The binder, an antibody Fv, covers a patch of strands and loops on the Sigma S-regulator rssC of the Klebsiella/Raoultella group, where hydrophobic side chains lie among acidic and basic ones.

Target sequence: MKWTVLNTIICPHSGVAFSSICGLRFLKFIVWYEADILLIPGESMKLYSSKVLINNKYHFFKVYNIATYSDTQWESLRERPSCPS

Starting design: VH: EVQLQESGPSLVKPSQTLSLTCSVTGDSILSDYWSWIRKFPGNKLEYMGYILDEEDPEYHPSLKSRISITRDTSKNQYYLQLNSVTTEDTATYYCARHVLRYWGQGTSVTVSS VL: DIVLTQSPATLSVTPGDSVSLSCRASQSVTMNLHWYQQKSHESPRLLIKYAMVLQSGIPSRFSGSGSGTDFTLSINSVETEDFGMYFCQQNSGTSDTFGGGTKLEIK

Computed backbone of the complex, before any changes:
């Protein structure tokens, strides 16, 4: 399934990131992940359980959590990221 | 703790096939990124390719015609085969995981008559 | 392939000096540029991920900056254990590539 990356927040010192993503019919989620590539706003990607396909290249992608997008949750993460120690 | 260890011959003759093994401990090689990198004399690094889960490996275009990366999940090992070697393939070969965060110690391979 | 050009090739310094190492990409890699250190007789060690994210266990005197095509690794107050090779690497293109390296050596 194809997704478009909307925004990304990077945790300092851990490499964990949070991205908001948009799919078909404006389905929006927040994904907590660790990967070998940073997801850049505007990129189109196919998401799998342990990898992501961007520009016809597979990249390691470990999902920690996925949640339905809400503005309130995103702003909370932006102000106080739930970064692992 | 994830640990990687290269093993294989230290000397290979021109035109032969170089075969190396990476033994992984501390994690399963399933569902992760497993790479081969080599360092030439003069400290130049070359990314050779990787294997991820059950999908076809991805190789550097300059090596595509003679490289093969495979794995054996029951042994928790993955392998490099480089066909038709020349003296220009003399290098230290590393296995590595992730955005190359976990590296093996490296194994020196000399190609000479 | 995306070519990464590192400069200078060799940097001779005295412990306590602050230094900057350059990596320039032939086309944009966005933030997908990573820095490695390799000391003599050791395997490479990841220092910086995504141009500027300092990795766990790496001293805070190391920092990274830049995006797109121009990137810098900075070492504030070089220590004797910092001498060795430094490589940049990108994984944004169809093939991963490394820079030619910068040797940091004692003056």
């Amino acid at each position: 399934m194809k997704w478009t990356v909307l925004n990304t927040i990077i945790c300092p010192h851990s490499g964990v990131a949070f991205s908001s993503i948009c799919g078909l019919r404006f389905l929006k989620f927040i994904v907590w992940y660790e990967a070998d590539i940073l997801l850049i706003p505007g990129e189109s990607m196919k998401l799998y359980s342990s990898k992501v396909l961007i520009n016809n290249k597979y990249h390691f992608f470990k999902v920690y959590n996925i949640a339905t997008y809400s503005d309130t949750q995103w702003e909370s993460l932006r102000e106080r990221p739930s970064c692992p120690s | 703790e994830v640990q990687l260890q290269e093993s294989g011959p230290s000397l290979v003759k021109p035109s032969q096939t170089l075969s190396l093994t990476c033994s992984v401990t501390g994690d399963s090689i399933l569902s992760d990124y497993w790479s081969w990198i080599r360092k030439f004399p003069g400290n130049k690094l070359e990314y050779m390719g990787y294997i991820l889960d059950e999908e076809d490996p991805e190789y550097h275009p300059s090596l595509k015609s003679r490289i093969s990366i495979t794995r054996d999940t029951s042994k928790n090992q993955y392998y490099l085969q480089l066909n038709s070697v020349t003296t220009e393939d003399t290098a230290t070969y590393y296995c590595a995981r992730h955005v190359l965060r976990y590296w093996g110690q490296g194994t020196s391979v000399t190609v000479s008559s | 392939d995306i070519v990464l050009t590192q400069s200078p090739a060799t940097l001779s310094v005295t412990p306590g000096d602050s230094v900057s190492l350059s990596c320039r990409a032939s086309q944009s890699v966005t933030m997908n540029l990573h820095w490695y250190q390799q000391k003599s007789h050791e395997s490479p060690r990841l220092l910086i991920k995504y141009a500027m994210v300092l990795q766990s266990g790496i001293p805070s005197r190391f920092s990274g900056s830049g995006s797109g095509t121009d990137f810098t690794l900075s070492i504030n107050s070089v220590e004797t254990e910092d001498f060795g090779m430094y490589f940049c690497q990108q994984n944004s293109g169809t093939s991963d590539t490394f820079g030619g390296g910068t040797k940091l050596e004692i003056k």

Binder residues carry H: (heavy chain) or L: (light chain), and target residues have no prefix. Numbering runs sequentially along each chain rather than by an antibody scheme. All structures and outcomes here are computed predictions about the interface, not measurements.

## Candidate 1

What does H:Y33→F + L:K49→H + L:L54→R do to the starting design? H:Y33 in CDR-H1 rests against D36, H59 and F60, framework residue L:K49 grazes E34 and A35, and L:L54 in CDR-L2 meets H13.

Result: Computed binding goes down, so the starting design remains the running best. The model cannot place this binder reliably, which leaves the cause unknown.

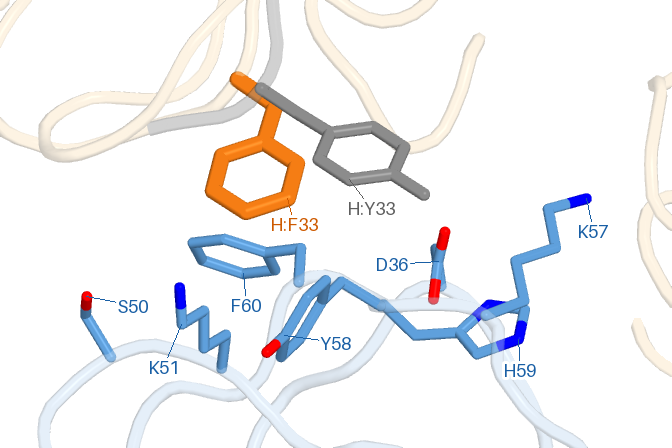
H:Y33→F near D36, H59 and F60, with the old side chain gray, the new one orange and target residues blue. The close-ups each come from a single predicted structure, whose polar contacts are dashed; the text goes by what most predictions agree on, which may be fewer bonds.

## Candidate 2

How does H:E55→Q + L:L54→F + L:S56→E fare? H:E55 in CDR-H2 forms a salt bridge with K51, while L:L54 lies against H13 and L:S56 just reaches it.

Result: Computed binding holds about level, and the running best stands. H:Q55 loses the salt bridge but touches both K51 and Y58, perhaps an even trade. The H13 contacts persist.

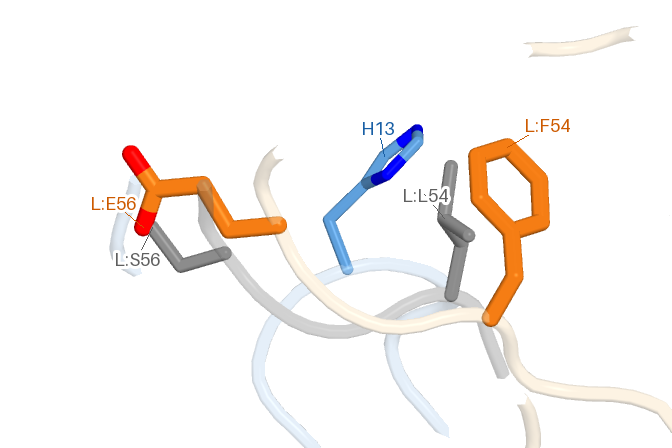
L:L54→F + L:S56→E beside H13.

## Candidate 3

What follows from H:L52→W + L:M31→L + L:K49→D? H:L52 in CDR-H2 has no consistent partner, L:M31 in CDR-L1 leans on L38, and L:K49 skims E34 and A35.

Result: Computed binding goes down sharply, and the mutations are dropped. No dependable structure emerges. An added acid near E34 or the bulk of tryptophan might be responsible, but neither is tested alone.

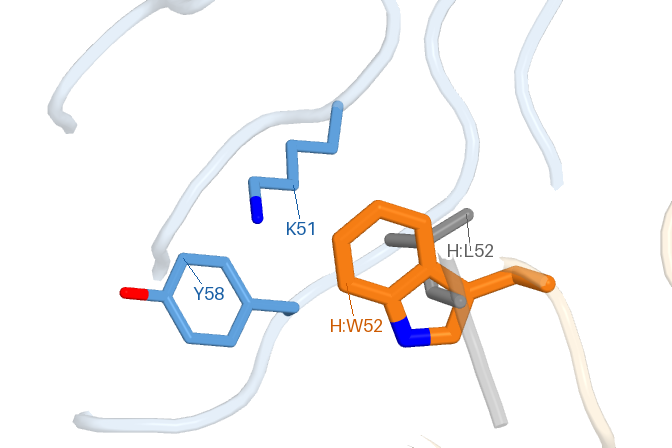
H:L52→W near K51 and Y58.

## Candidate 4

What about L:N32→V + L:Y50→I + L:S56→R? L:N32 in CDR-L1 touches I37 and hydrogen-bonds to the L38 backbone. L:Y50 in CDR-L2 bonds to the A35 backbone and covers I37 and L38, and L:S56 brushes H13.

Result: This set is discarded, as computed binding goes far down. Its placement is uncertain, but valine and isoleucine side chains cannot make the old hydrogen bonds, a plausible cost.

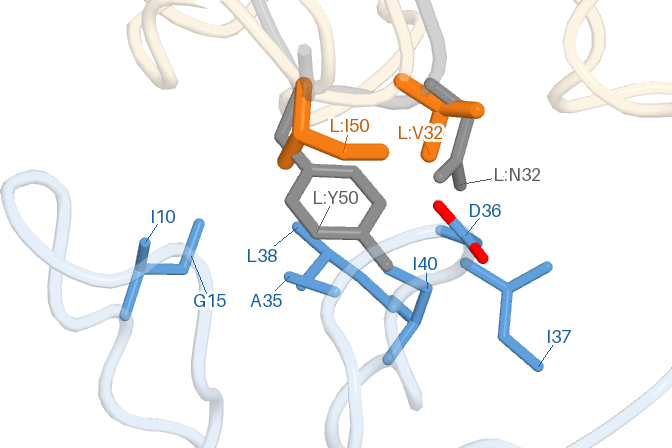
L:N32→V + L:Y50→I near A35, I37 and L38.

## Candidate 5

Does L:T94→Q alone make a difference? This CDR-L3 threonine has only a glancing contact with K57.

Result: Computed binding goes up, giving a new running best. L:Q94 hydrogen-bonds to the N55 backbone, probably thanks to its longer reach. Elsewhere, H:D56 gains a salt bridge with K51.

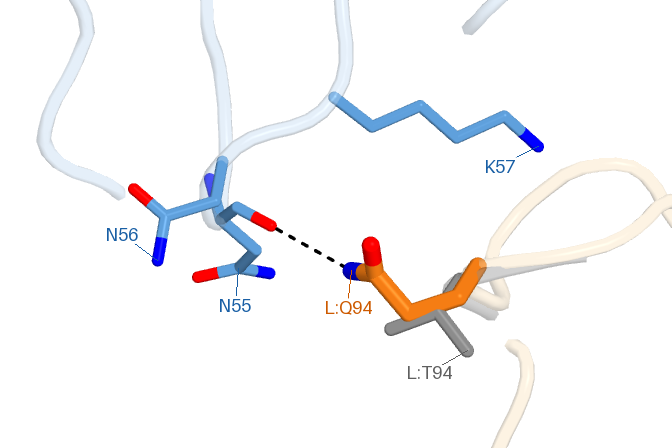
L:T94→Q beside N55, N56 and K57.

## Candidate 6

What happens with H:D56→H + L:N32→R + L:S92→Y? H:D56 in CDR-H2 pairs with K51, L:N32 contacts I37 and the L38 backbone, and L:S92 in CDR-L3 grazes I37.

Result: All three join the running best, because computed binding goes up. The binder shifts on the target. L:R32 keeps the backbone bond, lies along I40 and I54, and forms a salt bridge with E43, as suits a long side chain with a charged tip. L:Y92 meets N55 with packing and a backbone hydrogen bond, and H:H56 trades the K51 bridge for contact with Y58. Their contributions cannot be separated here.

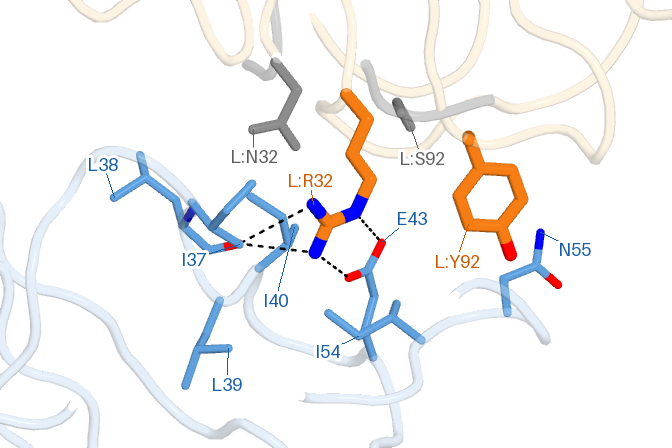
L:N32→R + L:S92→Y among L38, I40, E43, I54 and N55.

## Candidate 7

How does H:S31→E + H:D32→Y in CDR-H1 compare? H:S31 scarcely reaches F60, and H:D32 now sits close to D36, another acid.

Result: Computed binding goes up, and the pair is carried forward. Both new residues press against F60, while H:E31 forms a salt bridge with K62 and H:Y32 hydrogen-bonds to E34. Relief of charge repulsion may add to these gains.

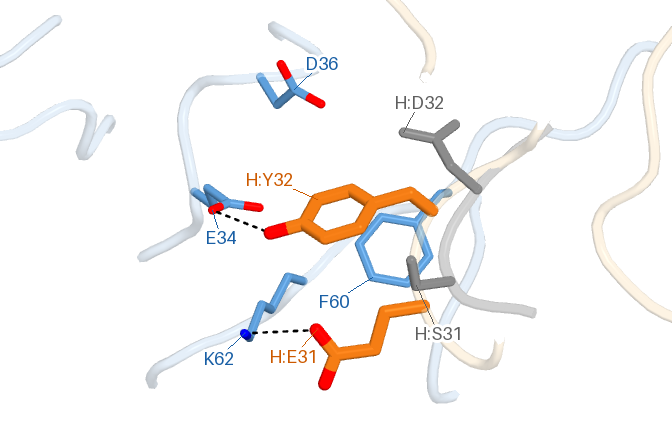
H:S31→E + H:D32→Y with E34, D36, F60 and K62.

## Candidate 8

What comes of H:Y50→R + L:Y92→D + L:G93→A? H:Y50 in CDR-H2 bonds to the Y58 backbone, L:Y92 holds N55, and L:G93 makes a backbone hydrogen bond with K57.

Result: With these, computed binding goes down, and none is kept. The bonds to Y58 and K57 survive, but H:R50 puts a positive charge near K57, and L:D92 gives up N55 and puts a negative charge near E43. Repulsion at either place could explain the loss.

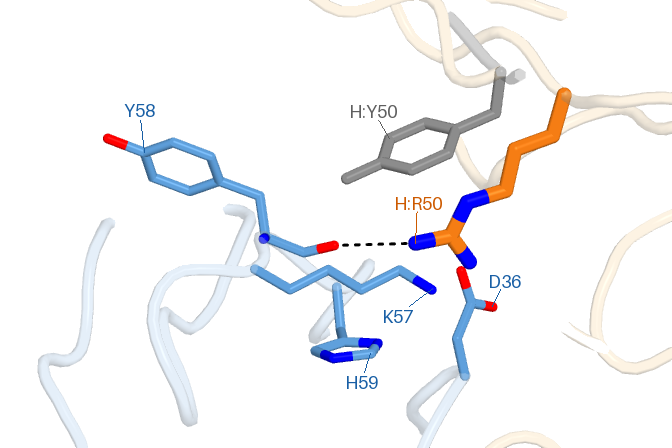
H:Y50→R near K57, Y58 and H59.

## Candidate 9

And L:Y92→L by itself? The tyrosine lies against N55 and shares a backbone hydrogen bond with it.

Result: Computed binding goes down, so tyrosine stays. Leucine retains both N55 contacts, although L:K49 loses a bond to the D36 backbone. The local contacts do not explain the preference.

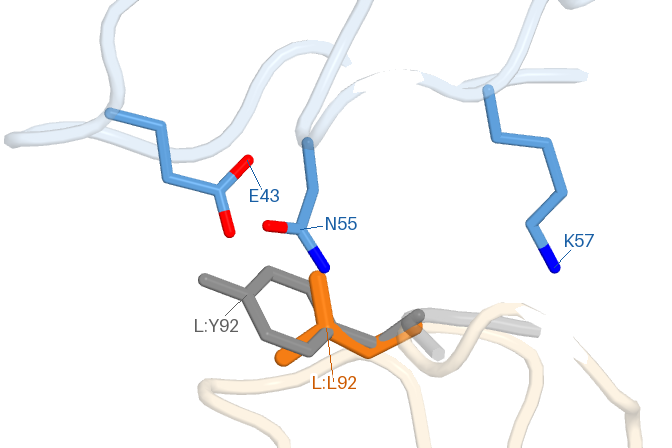
L:Y92→L near E43, N55 and K57.

## Candidate 10

What is the effect of H:E31→D + L:Y50→W? H:E31 engages F60 and K62, while L:Y50 covers I37, L38 and I40 and now bonds to the L38 backbone.

Result: The running best is unchanged, since computed binding goes down. H:D31, probably too short, loses K62 and hardly meets F60, and neighbouring H:Y32 lets go of E34. L:W50 touches I10, G15 and L38 without the backbone bond. Either mutation could be costly.

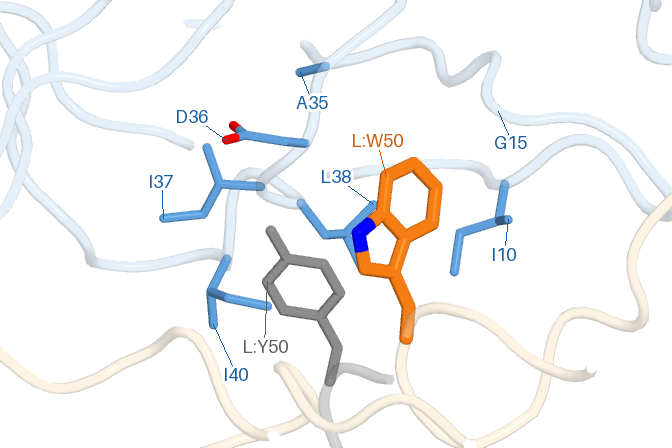
L:Y50→W among I10, G15, I37, L38 and I40.

## Candidate 11

Where does L:T30→S + L:M31→L + L:V53→I lead? In CDR-L1, L:T30 touches and hydrogen-bonds to E43, and L:M31 rests on I40. L:V53 in CDR-L2 skims I10 and L38.

Result: Computed binding goes up, making this the running best. L:S30 keeps the E43 bond, L:L31 stays on I40, L:I53 settles against I10, and L:Y50 gains a bond to the D36 backbone. A closer overall fit seems likely, with no single mutation isolated.

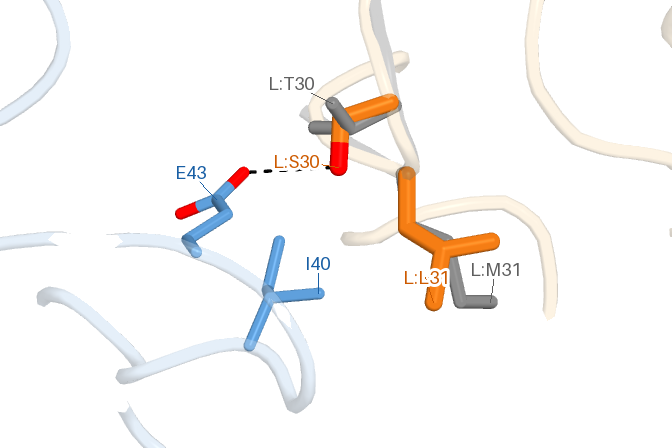
L:T30→S + L:M31→L beside I40 and E43.

## Candidate 12

What does L:R32→K, which preserves the charge, change? The arginine spans the L38 backbone, I40, I54 and E43.

Result: Computed binding goes down, and arginine is retained. Lysine keeps I40 and the E43 salt bridge but loses I54 and the L38 bond, while L:S30 and L:Y50 also lose hydrogen bonds. Charge alone appears insufficient, and arginine's broad hydrogen-bonding head probably matters.

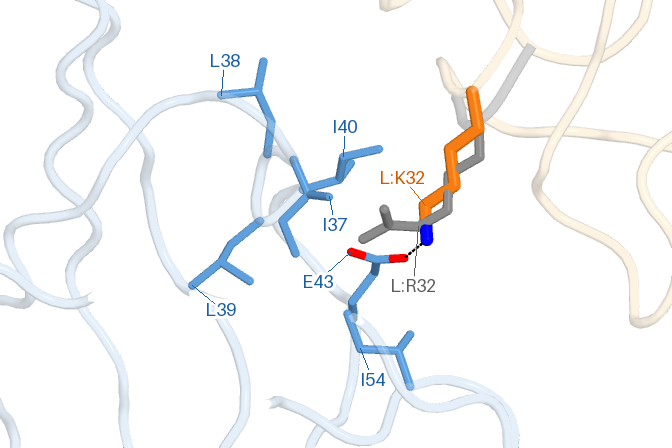
L:R32→K near L38, I40, E43 and I54.

## Candidate 13

How does L:Y50→W behave alone? The tyrosine bonds to the backbones of D36 and L38 and lies against L38 and I40.

Result: Computed binding goes down steeply, and the mutation is set aside. Tryptophan touches D36, I37 and L38 but makes neither bond, and the CDR-L1 contacts of L:S30 with E43 and L:L31 with I40 disappear. A larger ring apparently cannot replace the tyrosine hydroxyl.

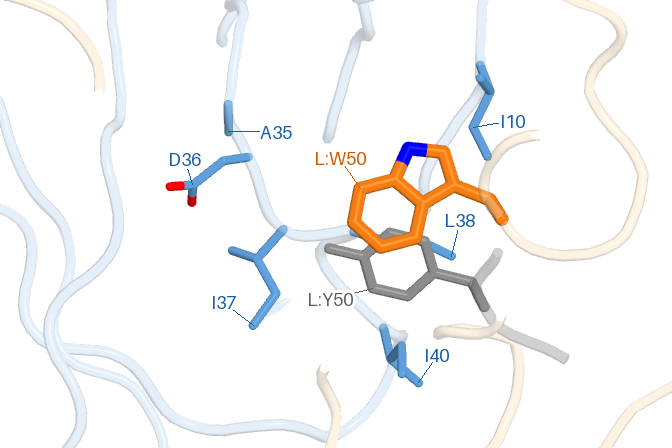
L:Y50→W beside D36, I37, L38 and I40.

## Candidate 14

What about L:Y50→F + L:Y92→S + L:D96→Y? L:Y50 bonds to the D36 and L38 backbones, L:Y92 holds N55, and L:D96 in CDR-L3 forms a salt bridge with K57.

Result: None of these is adopted, for computed binding goes down a long way. L:F50 meets I37 and L38 without hydrogen bonds, and L:S92 has no lasting contact. L:Y96 touches K57 and bonds to H59 but gives up the salt bridge. All three losses may contribute.

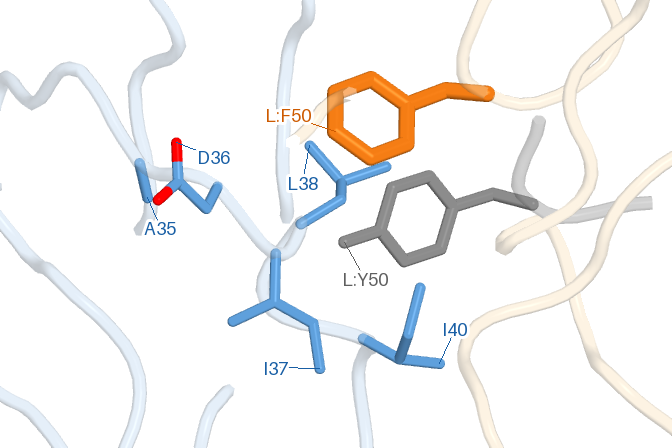
L:Y50→F near D36, I37 and L38.

## Candidate 15

How does H:Y33→S + H:V99→I + L:G93→H turn out? H:Y33 touches and hydrogen-bonds to H59, H:V99 in CDR-H3 brushes D36 and I37, and L:G93 has its backbone bond with K57.

Result: Computed binding goes up, and the trio enters the running best. H:I99 rests against I37, L:H93 keeps the K57 bond, and H:S33 only grazes F60, while L:Q94 loses N55 and N56. The added hydrophobic contact may help, but given these losses the contacts do not fully explain the gain.

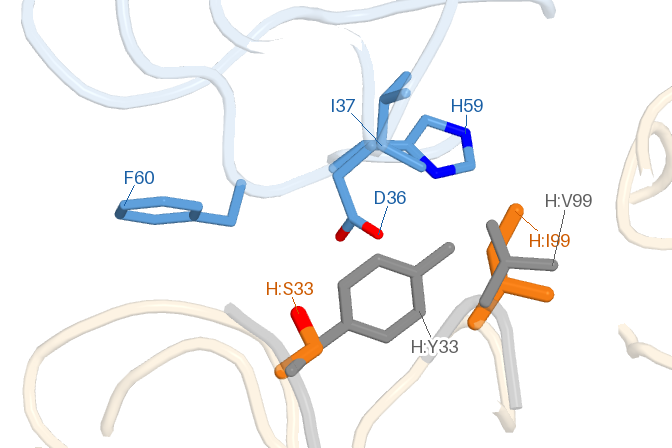
H:Y33→S + H:V99→I with D36, I37, H59 and F60.

## Candidate 16

Does H:H56→K alter the picture? The histidine hydrogen-bonds to K51 and leans on Y58.

Result: Computed binding is essentially unchanged, and histidine stays. Lysine finds no regular partner, and L:K49 exchanges a D36 salt bridge for a bond to the A35 backbone. The histidine's contacts therefore seem to contribute little.

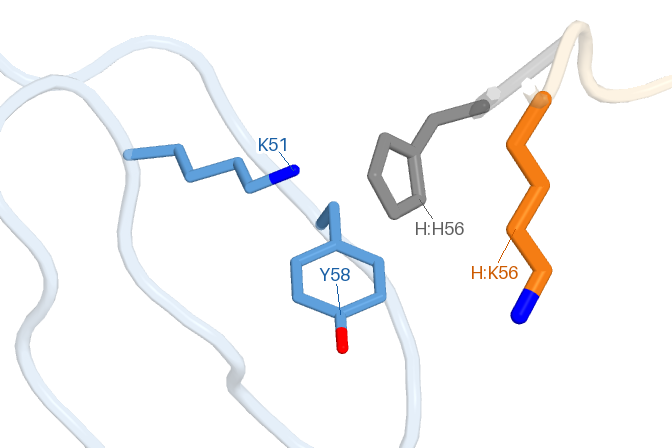
H:H56→K near K51 and Y58.

## Candidate 17

What does L:Y50→F + L:I53→V + L:Y92→P bring? L:Y50 bonds to the D36 and L38 backbones and covers I37, L38 and I40. L:I53 now only skims I10 and L38, and L:Y92 holds N55.

Result: Computed binding goes down heavily, leaving the running best in place. The binder shifts, with L:F50 against I10 and L38, L:V53 against I10 and P12, and L:P92 just reaching I37. The lost hydrogen bonds to D36, L38 and N55 are a likely cause, though the mutations are not separated.

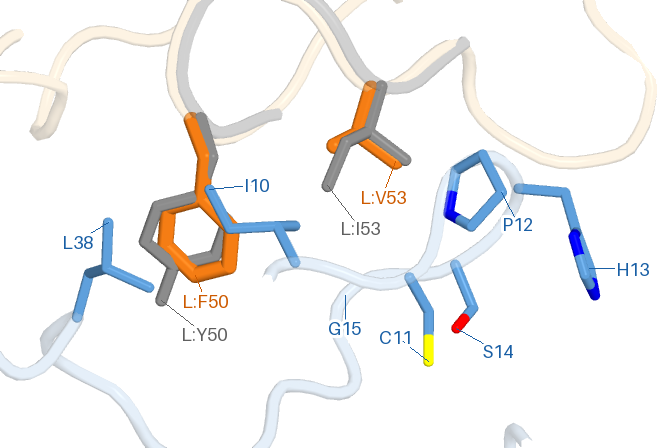
L:Y50→F + L:I53→V near I10, P12 and L38, with the old binder laid onto the new pose.

## What does this target want from a binder?

The overall best is candidate 15, which includes the mutations of candidates 5, 6, 7 and 11. Its computed binding is far above that of the start, and its interface is confidently predicted.

Final design: VH: EVQLQESGPSLVKPSQTLSLTCSVTGDSILEYSWSWIRKFPGNKLEYMGYILDEEHPEYHPSLKSRISITRDTSKNQYYLQLNSVTTEDTATYYCARHILRYWGQGTSVTVSS VL: DIVLTQSPATLSVTPGDSVSLSCRASQSVSLRLHWYQQKSHESPRLLIKYAMILQSGIPSRFSGSGSGTDFTLSINSVETEDFGMYFCQQNYHQSDTFGGGTKLEIK

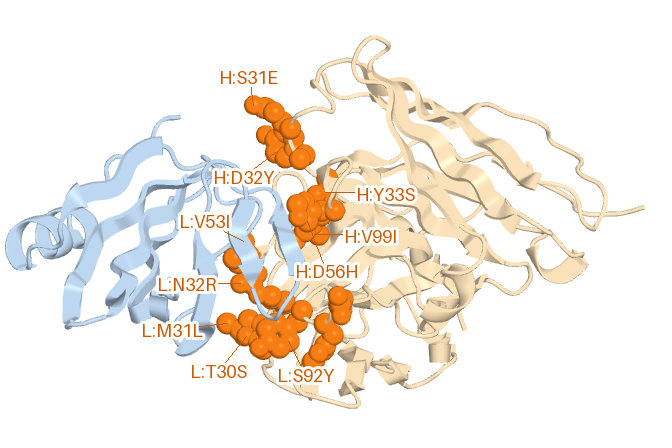
The whole final complex, target pale blue and binder pale orange, with side chains that differ from the start as orange spheres.

The predictions favor side chains that cover the target's hydrophobic loop from I37 to I40 while hydrogen-bonding to the nearby backbone. L:Y50 does both, as does L:R32, which also reaches I54 and E43. Single mutations support these choices, along with L:Y92 against N55.

Other preferences rest on grouped mutations or modelled contacts. Aliphatic L:L31 and H:I99 cover I40 and I37, and H:L52 lies against K51 and Y58 to F60. The hydroxyl-bearing H:Y32, H:Y50 and L:S30 bond to E34, the Y58 backbone and E43, respectively. Opposite charges pair across the site: H:E31 with K62, H:D53 with K51, L:D96 with K57, and L:K49 with D36. H:H56 appears more tolerant of change.

The predictions disfavor replacing L:Y50, even with another aromatic residue, swapping L:R32 for lysine, or shrinking L:Y92. They also suggest avoiding a positive charge beside K57 or a negative one beside E43 or D36.